The target is the exodeoxyribonuclease 7 small subunit from Oscillospiraceae.

Target sequence: MKELNDKMDFEEAYTALREVVAQLEDPKNKIEDNIALYEKACRLVLFCRRKLDEAKMQITDINERIAQLKDSGDKIFEEEA

Starting nanobody (VHH) binder, numbered sequentially: QLQLQESGPGLVKPSETLSLTCTVSGGRVSADIKVWGWIRQPPGKGLEWIGHIFTGVSPRYNPSLENRVTISVDTSKNQFSLKLSSVTAADTAVYYCARGNGLSGSAESFNYRGQGTLVTVSS

A model of the two together, with the target as the first chain:
């Protein structure tokens, strides 16, 4: 089983995002650097959002598996007469 | 698996330029959300941040070194480099190349680093 690299990458990406946003307020930045920082911030937001969506899907799958175990003798999984 | 390997001369004469290269494997130096940088540890002292590059953004350097330091990237060779000019004995240290996600200008912002290479400045 691979490590939880996606979670570690999320924490790193979130930290980077916060620091990029802070750097965008530096009045010494050249315009070219601010454009590059803004683009990276946008990509970091999308990356973080994607990782959160993946985690939500995993939680949903776990909840469905638990519900199925609890309802295994129930007629819910069969067509109703 | 990410691996970082420093290379360059281990002995540099005073007033000359220290030049090191970091070869990256198991990852790409062009990786969009990663920060690549250099840190050093003088004998008997803590780690000192030298500088870093966030790909596509101008490099940032330790203010105490910024007039003497250049960090650059060669994406075709998957490498990044350090040049430190006008060296003195105070620049003797173990030099590490590193990767992280922090932009705060500290050695603690790096999660991965190489084995380190000792560079001695001596006449």
């Amino acid at each position: 089983m691979k490590e939880l690299n996606d979670k570690m990458d999320f924490e790193e990406a979130y930290t980077a995002l916060r620091e990029v946003v802070a750097q965008l307020e530096d009045p010494k930045n050249k315009i070219e650097d601010n454009i590059a920082l803004y683009e990276k911030a946008c990509r970091l937001v999308l990356f973080c959002r994607r990782k959160l969506d993946e985690a939500k899907m995993q939680i949903t799958d776990i909840n469905e598996r638990i519900a199925q175990l609890k309802d295994s003798g129930d007629k819910i999984f069969e067509e109703e007469a | 698996q990410l691996q970082l390997q420093e290379s360059g001369p281990g002995l540099v004469k005073p007033s000359e330029t220290l030049s090191l290269t970091c070869t990256v494997s198991g990852g790409r130096v062009s990786a969009d959300i990663k920060v690549w940088g250099w840190i050093r540890q003088p004998p008997g002292k803590g780690l000192e941040w030298i500088g870093h590059i966030f790909t596509g953004v101008s490099p940032r350097y330790n203010p105490s070194l910024e007039n003497r330091v250049t960090i650059s990237v060669d994406t075709s060779k998957n490498q990044f480099s350090l040049k430190l000019s006008s060296v003195t004995a105070a620049d003797t240290a173990v030099y590490y190349c590193a990767r992280g996600n922090g932009l705060s200008g500290s050695a603690e912002s790096f999660n991965y680093r190489g084995q380190g290479t000792l560079v001695t400045v001596s006449s």

All structures and binding effects described here are computational predictions, not measurements.

## Mutant 1: Ile33Phe

As a result of Ile33Phe in CDR1, the binder gains predicted affinity. Isoleucine touches only target Leu44, whereas phenylalanine also lies against target Lys40 and Arg43. Covering the aliphatic stems of these residues probably outweighs the loss of a backbone hydrogen bond between binder Asp32 and target Lys40. This mutant becomes the parent sequence.

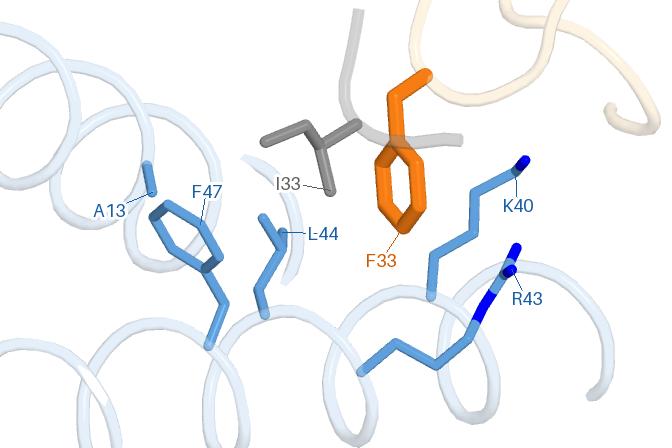
Ile33Phe, with the old side chain in gray, the new one in orange, and target Ala13, Lys40, Arg43, Leu44 and Phe47 in blue. In every panel, a dashed line is a polar contact in that particular model; the text goes by what most predictions agree on, which may be fewer bonds.

## Mutant 2: Ser58Leu

With Ser58Leu in CDR2, the binder is expected to fall far short of the parent sequence. Serine hydrogen-bonds to target Asp33 through both backbone and side chain. The mutant cannot be placed reliably on the target, perhaps because leucine offers that carboxylate no polar partner. Ser58 stays.

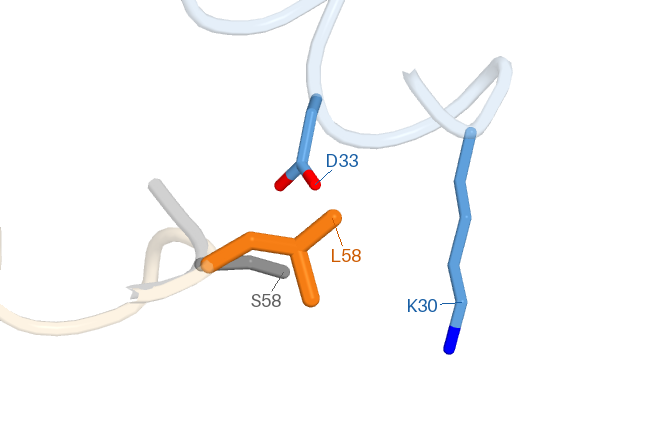
Ser58Leu superimposed on the parent pose, with target Lys30 and Asp33.

## Mutant 3: Lys34Tyr

Adding Lys34Tyr to CDR1 should leave predicted binding about the same. Lysine has no stable partner on the target, while tyrosine rests against target Met8. Elsewhere, binder Leu103 loses its backbone hydrogen bond to target Gln23, which may offset the new contact. The parent sequence is unchanged.

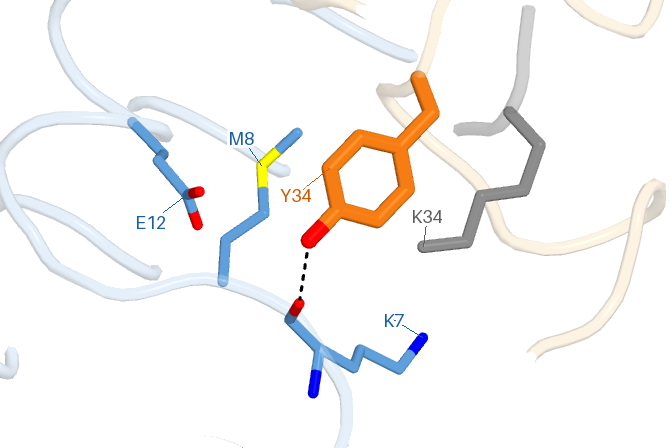
Lys34Tyr beside target Lys7, Met8 and Glu12.

## Mutant 4: Lys34Tyr+Thr55Leu

The computed affinity of Lys34Tyr+Thr55Leu is far higher than that of the parent sequence. Tyr34 meets target Asn5 and Met8. In CDR2, Leu55 keeps threonine's backbone hydrogen bond to target Lys40 and adds contact with target Lys2. Binder Phe33 now reaches target Met8, and binder Arg99 forms a salt bridge with target Glu12.

Since Lys34Tyr alone is neutral, the gain appears to require Leu55, acting either by itself or with the tyrosine. Both substitutions are carried forward.

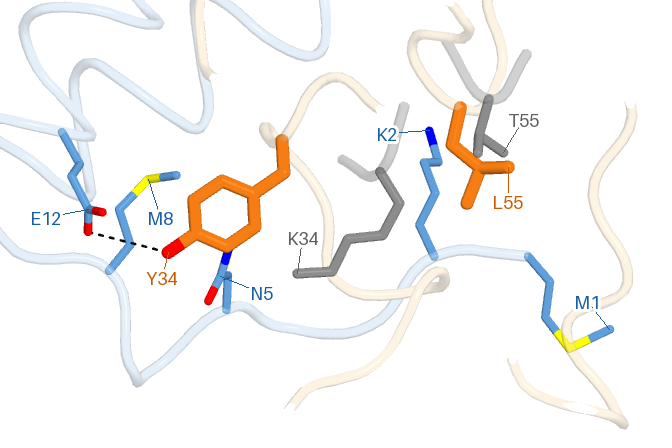
Lys34Tyr+Thr55Leu with target Met1, Lys2, Asn5, Met8 and Glu12.

## Mutant 5: Leu55Val+Gly102Ala

The Leu55Val+Gly102Ala mutant is dropped, as it is predicted to bind far worse. Valine retains the backbone hydrogen bond to target Lys40 but no longer reaches target Lys2. In CDR3, position 102 only grazes target Glu19, before and after. Either the shorter side chain at 55 or the loss of glycine's backbone freedom could be responsible.

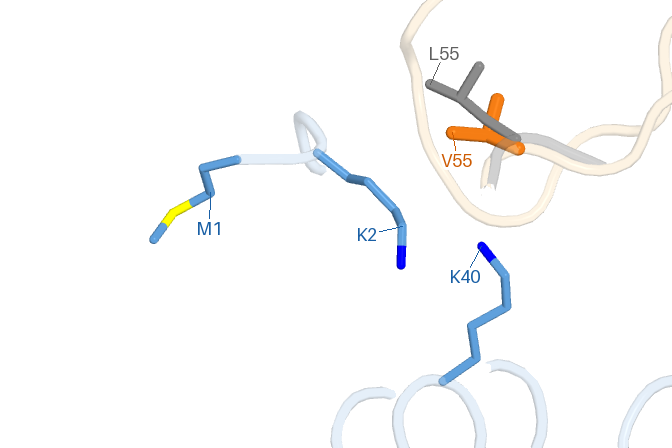
Leu55Val near target Met1, Lys2 and Lys40.

## Mutant 6: Phe33Gly+Phe54Asp

Consider Phe33Gly+Phe54Asp. The pair severely impairs predicted binding and is discarded. In the parent sequence, Phe33 covers target Met8, Lys40, Arg43 and Leu44, and Phe54 in CDR2 covers target Val20, Leu37 and Lys40. No dependable model of the mutant complex emerges. Removing both rings plausibly strips away much of the hydrophobic interface, although their separate shares are unresolved.

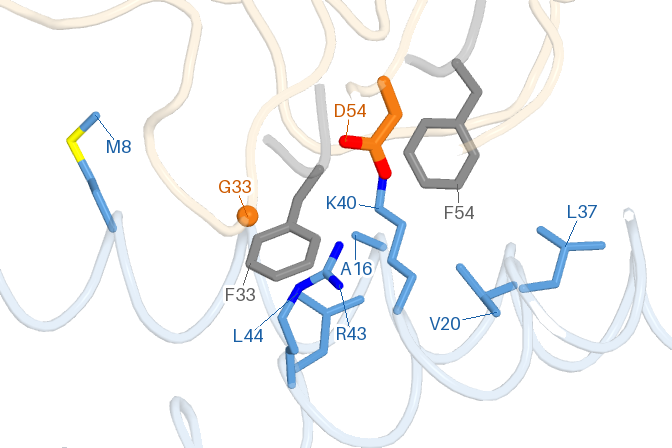
Phe33Gly+Phe54Asp with target Met8, Ala16, Val20, Leu37, Lys40, Arg43 and Leu44.

## Mutant 7: Phe54Ile

As a result of Phe54Ile, much predicted affinity is lost. Isoleucine keeps contact with target Lys40 but gives up target Val20 and Leu37. The salt bridge from binder Arg99 to target Glu12 also disappears, although binder Phe33 picks up target Leu4. Hydrophobicity seems insufficient here without the reach and shape of the ring. Phe54 is retained.

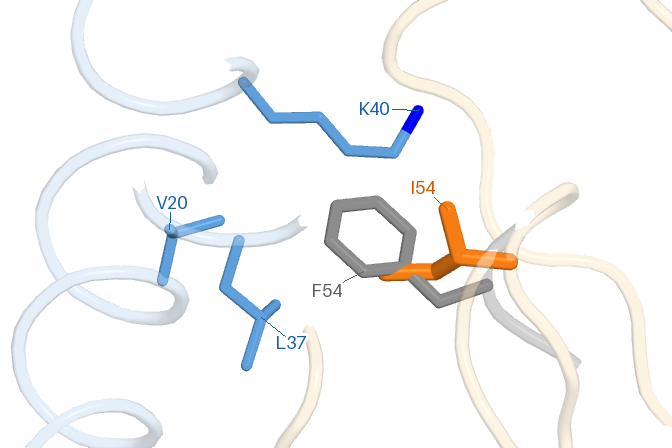
Phe54Ile facing target Val20, Leu37 and Lys40.

## Mutant 8: Phe33Tyr

When Phe33Tyr is included, the binder is expected to underperform the parent sequence. Tyrosine preserves every phenylalanine contact and adds target Leu4, so the contacts do not explain the decline. One possibility is the cost of burying a hydroxyl group without a hydrogen-bond partner. The substitution is rejected.

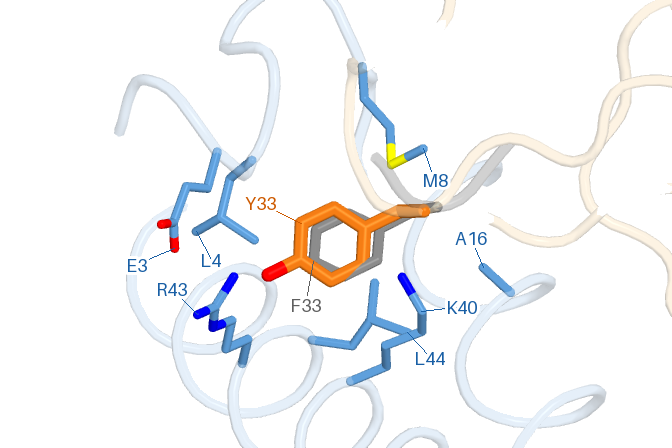
Phe33Tyr among target Glu3, Leu4, Met8, Ala16, Lys40, Arg43 and Leu44.

## Mutant 9: Phe54Ser

Introducing Phe54Ser is predicted to weaken binding. Serine loses target Val20 and Leu37 and only brushes target Lys40. Binder Arg99 again parts from target Glu12, while binder Phe33 gains target Phe47. Uncovering the hydrophobic patch probably accounts for the loss, but it is unclear why serine costs less than isoleucine. The parent sequence stands.

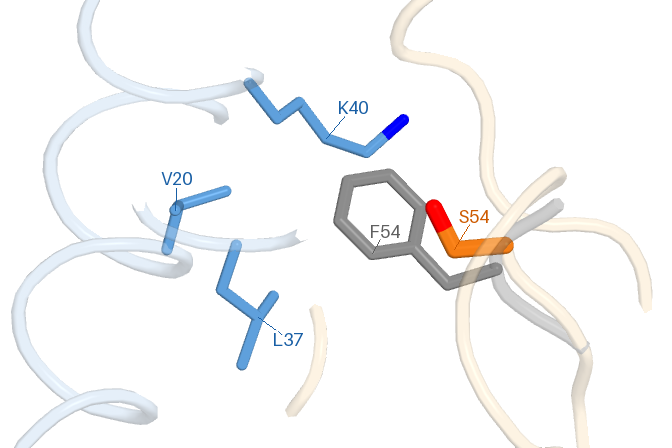
Phe54Ser with target Val20, Leu37 and Lys40.

## Mutant 10: Gly56Trp+Arg60Glu

For Gly56Trp+Arg60Glu, both in CDR2, modelled affinity appears far lower than for the parent sequence. Gly56 makes marginal contact with target Ala36, while Arg60 hydrogen-bonds to target Gln23 and Asn29 and pairs with target Asp26. The mutant's binding geometry is uncertain. Crowding by tryptophan, repulsion between glutamate and target Asp26, or both could be the cause. Neither substitution is kept.

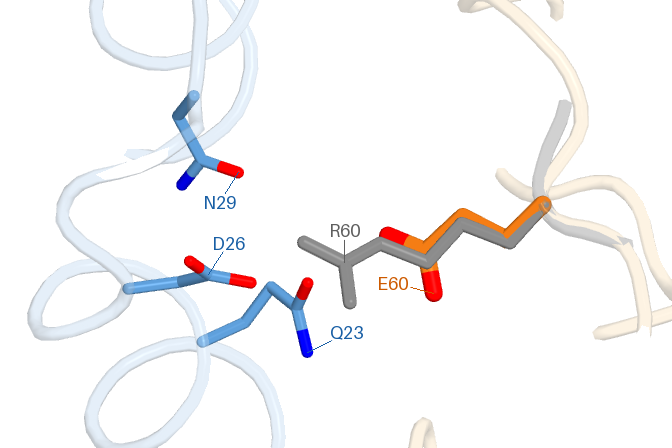
Arg60Glu overlaid on the parent pose, with target Gln23, Asp26 and Asn29.

## Mutant 11: Leu103Tyr

The Leu103Tyr mutant is set aside, with much weaker predicted binding. This CDR3 leucine sits against target Glu19, Val20 and Gln23 and makes backbone hydrogen bonds to the two polar residues. Tyrosine still touches those two but loses both bonds and the valine contact, and binder Arg99 loses its salt bridge. The larger ring may push the loop away from the target helix.

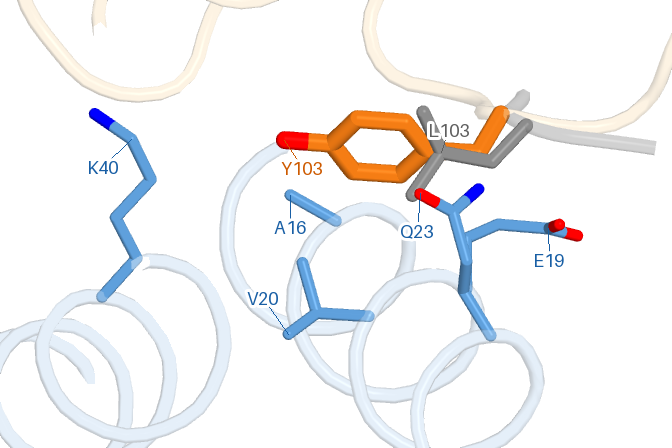
Leu103Tyr alongside target Ala16, Glu19, Val20, Gln23 and Lys40.

## Mutant 12: Ser58His

Consider Ser58His. It has little effect on predicted binding. Histidine maintains serine's backbone and side-chain hydrogen bonds to target Asp33 and adds packing against target Glu32 and Asp33. Taken with Ser58Leu, this suggests that hydrogen bonding matters more than size here. The parent sequence keeps serine.

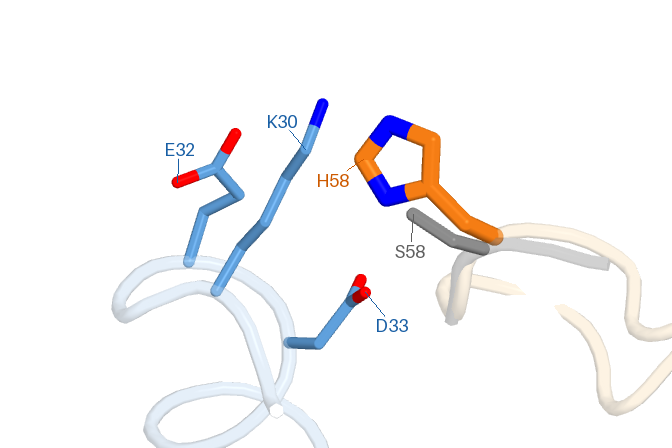
Ser58His next to target Lys30, Glu32 and Asp33.

## Mutant 13: Asn101Val

As a result of Asn101Val in CDR3, computed affinity rises. Asparagine rests on target Ala16 alone, whereas valine spans target Thr15 and Ala16, and binder Tyr34 gains packing against target Glu12. A small nonpolar side chain probably suits the methyl groups on this helix face better than an amide does. The substitution joins the parent sequence.

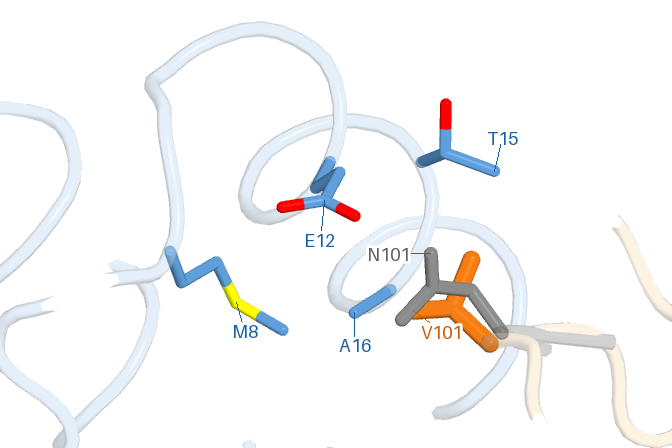
Asn101Val with target Met8, Glu12, Thr15 and Ala16.

## Mutant 14: Asp32His+Val101Asn

With Asp32His+Val101Asn, the binder is expected to trail the parent sequence by a wide margin. Asp32 in CDR1 forms salt bridges with target Lys40 and Arg43, touches target Lys2, and makes backbone hydrogen bonds to target Glu3 and Asn5. Histidine offers only contact with target Glu3 and a backbone bond to target Lys40. Asn101 merely skims the target, and binder Ser30 releases target Glu3, although binder Phe33 gains target Leu4.

Reverting position 101 undoes an earlier gain, and the missing salt bridges probably deepen the loss. The pair is discarded.

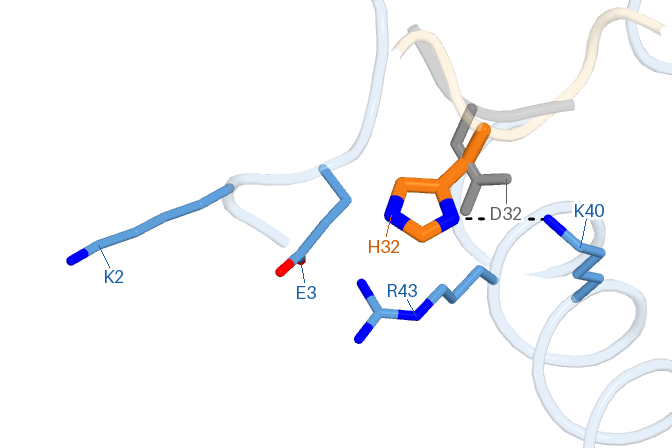
Asp32His near target Lys2, Glu3, Lys40 and Arg43.

## Mutant 15: Phe33Met

Introducing Phe33Met should make little difference to modelled binding. Methionine covers the same residues as phenylalanine and adds packing and a backbone hydrogen bond with target Asn5. Neighboring contacts shift in both directions: for example, binder Arg28 gains target Leu4 while binder Ser30 loses target Glu3. A long nonpolar side chain apparently serves as well as the ring. Phe33 remains.

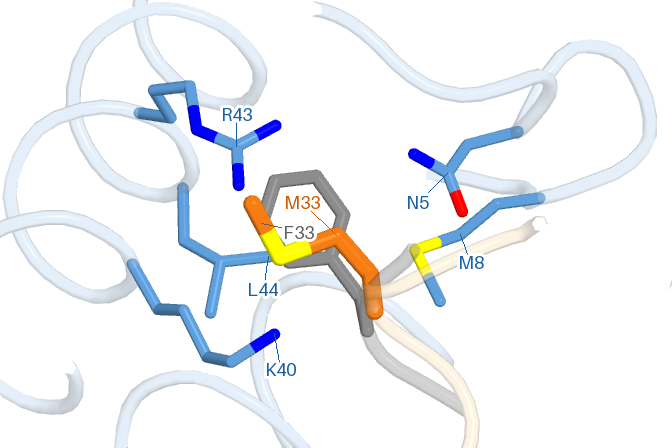
Phe33Met among target Asn5, Met8, Lys40, Arg43 and Leu44.

## Mutant 16: Tyr34Val

The predicted affinity of Tyr34Val appears similar to that of the parent sequence. Tyrosine contacts target Asn5, Met8 and Glu12, hydrogen-bonding to the last, whereas valine scarcely reaches the first two. Binder Ser30 also loses target Glu3. New contacts may compensate, as binder Val101 and Asn111 engage target Glu12 and binder Phe33 meets target Phe47. Tyr34 is retained.

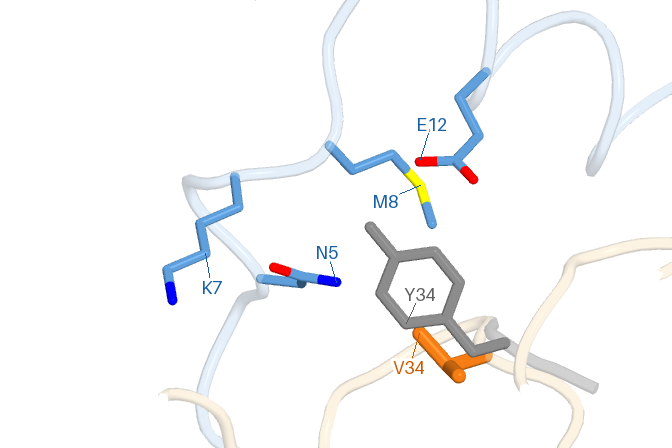
Tyr34Val beside target Asn5, Lys7, Met8 and Glu12.

## Mutant 17: Leu55Ile+Arg60Lys

The Leu55Ile+Arg60Lys mutant shows no clear gain or loss in predicted binding and is not adopted. Isoleucine keeps the backbone bond to target Lys40 but loses target Lys2. Lysine trades arginine's links to target Asp26 and Asn29 for a hydrogen bond to target Gln23. These conservative changes are tolerated together, so losing target Lys2 is unlikely to explain mutant 5 by itself.

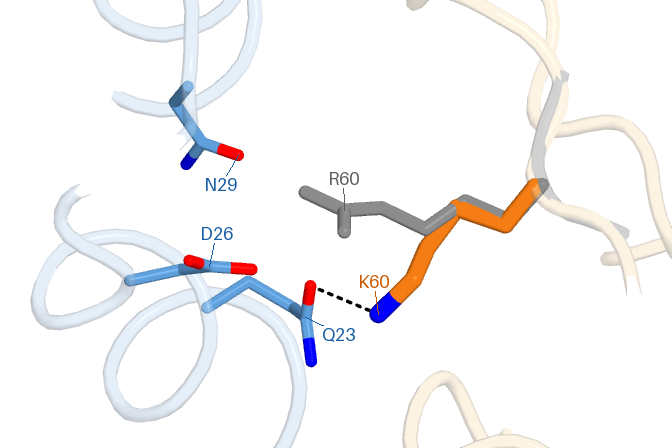
Arg60Lys with target Gln23, Asp26 and Asn29.

## Mutant 18: Asp32Gln+Val101Asn

Consider Asp32Gln+Val101Asn. It greatly weakens predicted binding and is rejected. Glutamine replaces aspartate's whole network with a backbone hydrogen bond to target Lys40. Asn101 touches target Ala16 but not Thr15, and binder Ser30 again loses target Glu3. As in mutant 14, the size of the decline suggests a role for the negative charge at 32, though neither mutant isolates it.

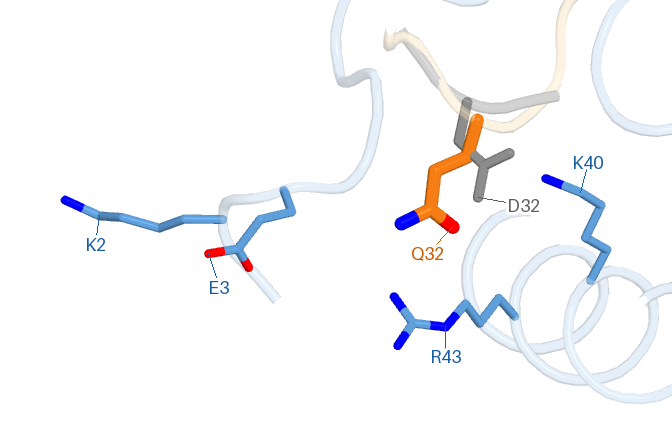
Asp32Gln near target Lys2, Glu3, Lys40 and Arg43.

## Overall best and target preferences

The best design carries Ile33Phe+Lys34Tyr+Thr55Leu+Asn101Val. Its interface is modelled with confidence, and it is predicted to bind far better than the starting nanobody.

Final sequence: QLQLQESGPGLVKPSETLSLTCTVSGGRVSADFYVWGWIRQPPGKGLEWIGHIFLGVSPRYNPSLENRVTISVDTSKNQFSLKLSSVTAADTAVYYCARGVGLSGSAESFNYRGQGTLVTVSS

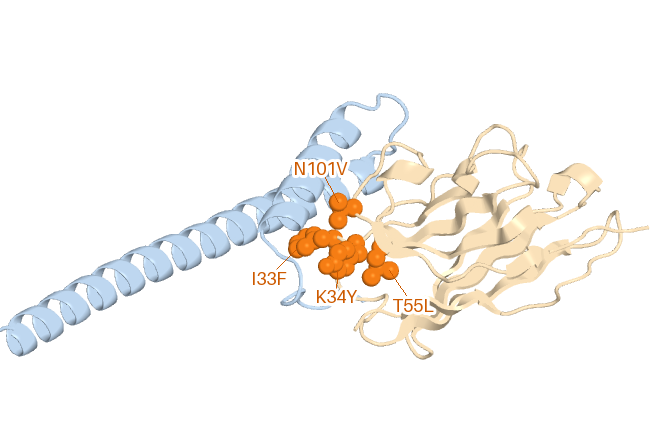
The whole final complex, with the target in pale blue, the binder in pale orange, and side chains that differ from the start as orange spheres.

The predictions favor well-fitted nonpolar side chains against the target's helices. Binder position 33 suits phenylalanine or methionine over target Met8, Lys40, Arg43 and Leu44, and position 54 prefers phenylalanine over target Val20 and Leu37. In CDR3, Val101 covers target Thr15 and Ala16, while Leu103 fits against target Glu19, Val20 and Gln23. Binder Leu55 is favored over threonine alongside Tyr34, although position 34 also accepts valine.

Around these contacts, the models favor complementary polar groups on the binder: aspartate at 32 for target Lys40 and Arg43, serine or histidine at 58 for target Asp33, and probably a basic residue at 60 near target Gln23, Asp26 and Asn29. Binder Ser30 and Arg99 engage target Glu3 and Glu12, respectively, but neither is varied here.

The predictions disfavor tyrosine at binder positions 33 and 103, isoleucine or serine at 54, and leucine at 58. On the evidence of paired substitutions only, they also argue against removing the charge at 32, removing both rings at 33 and 54, and introducing Leu55Val+Gly102Ala or Gly56Trp+Arg60Glu.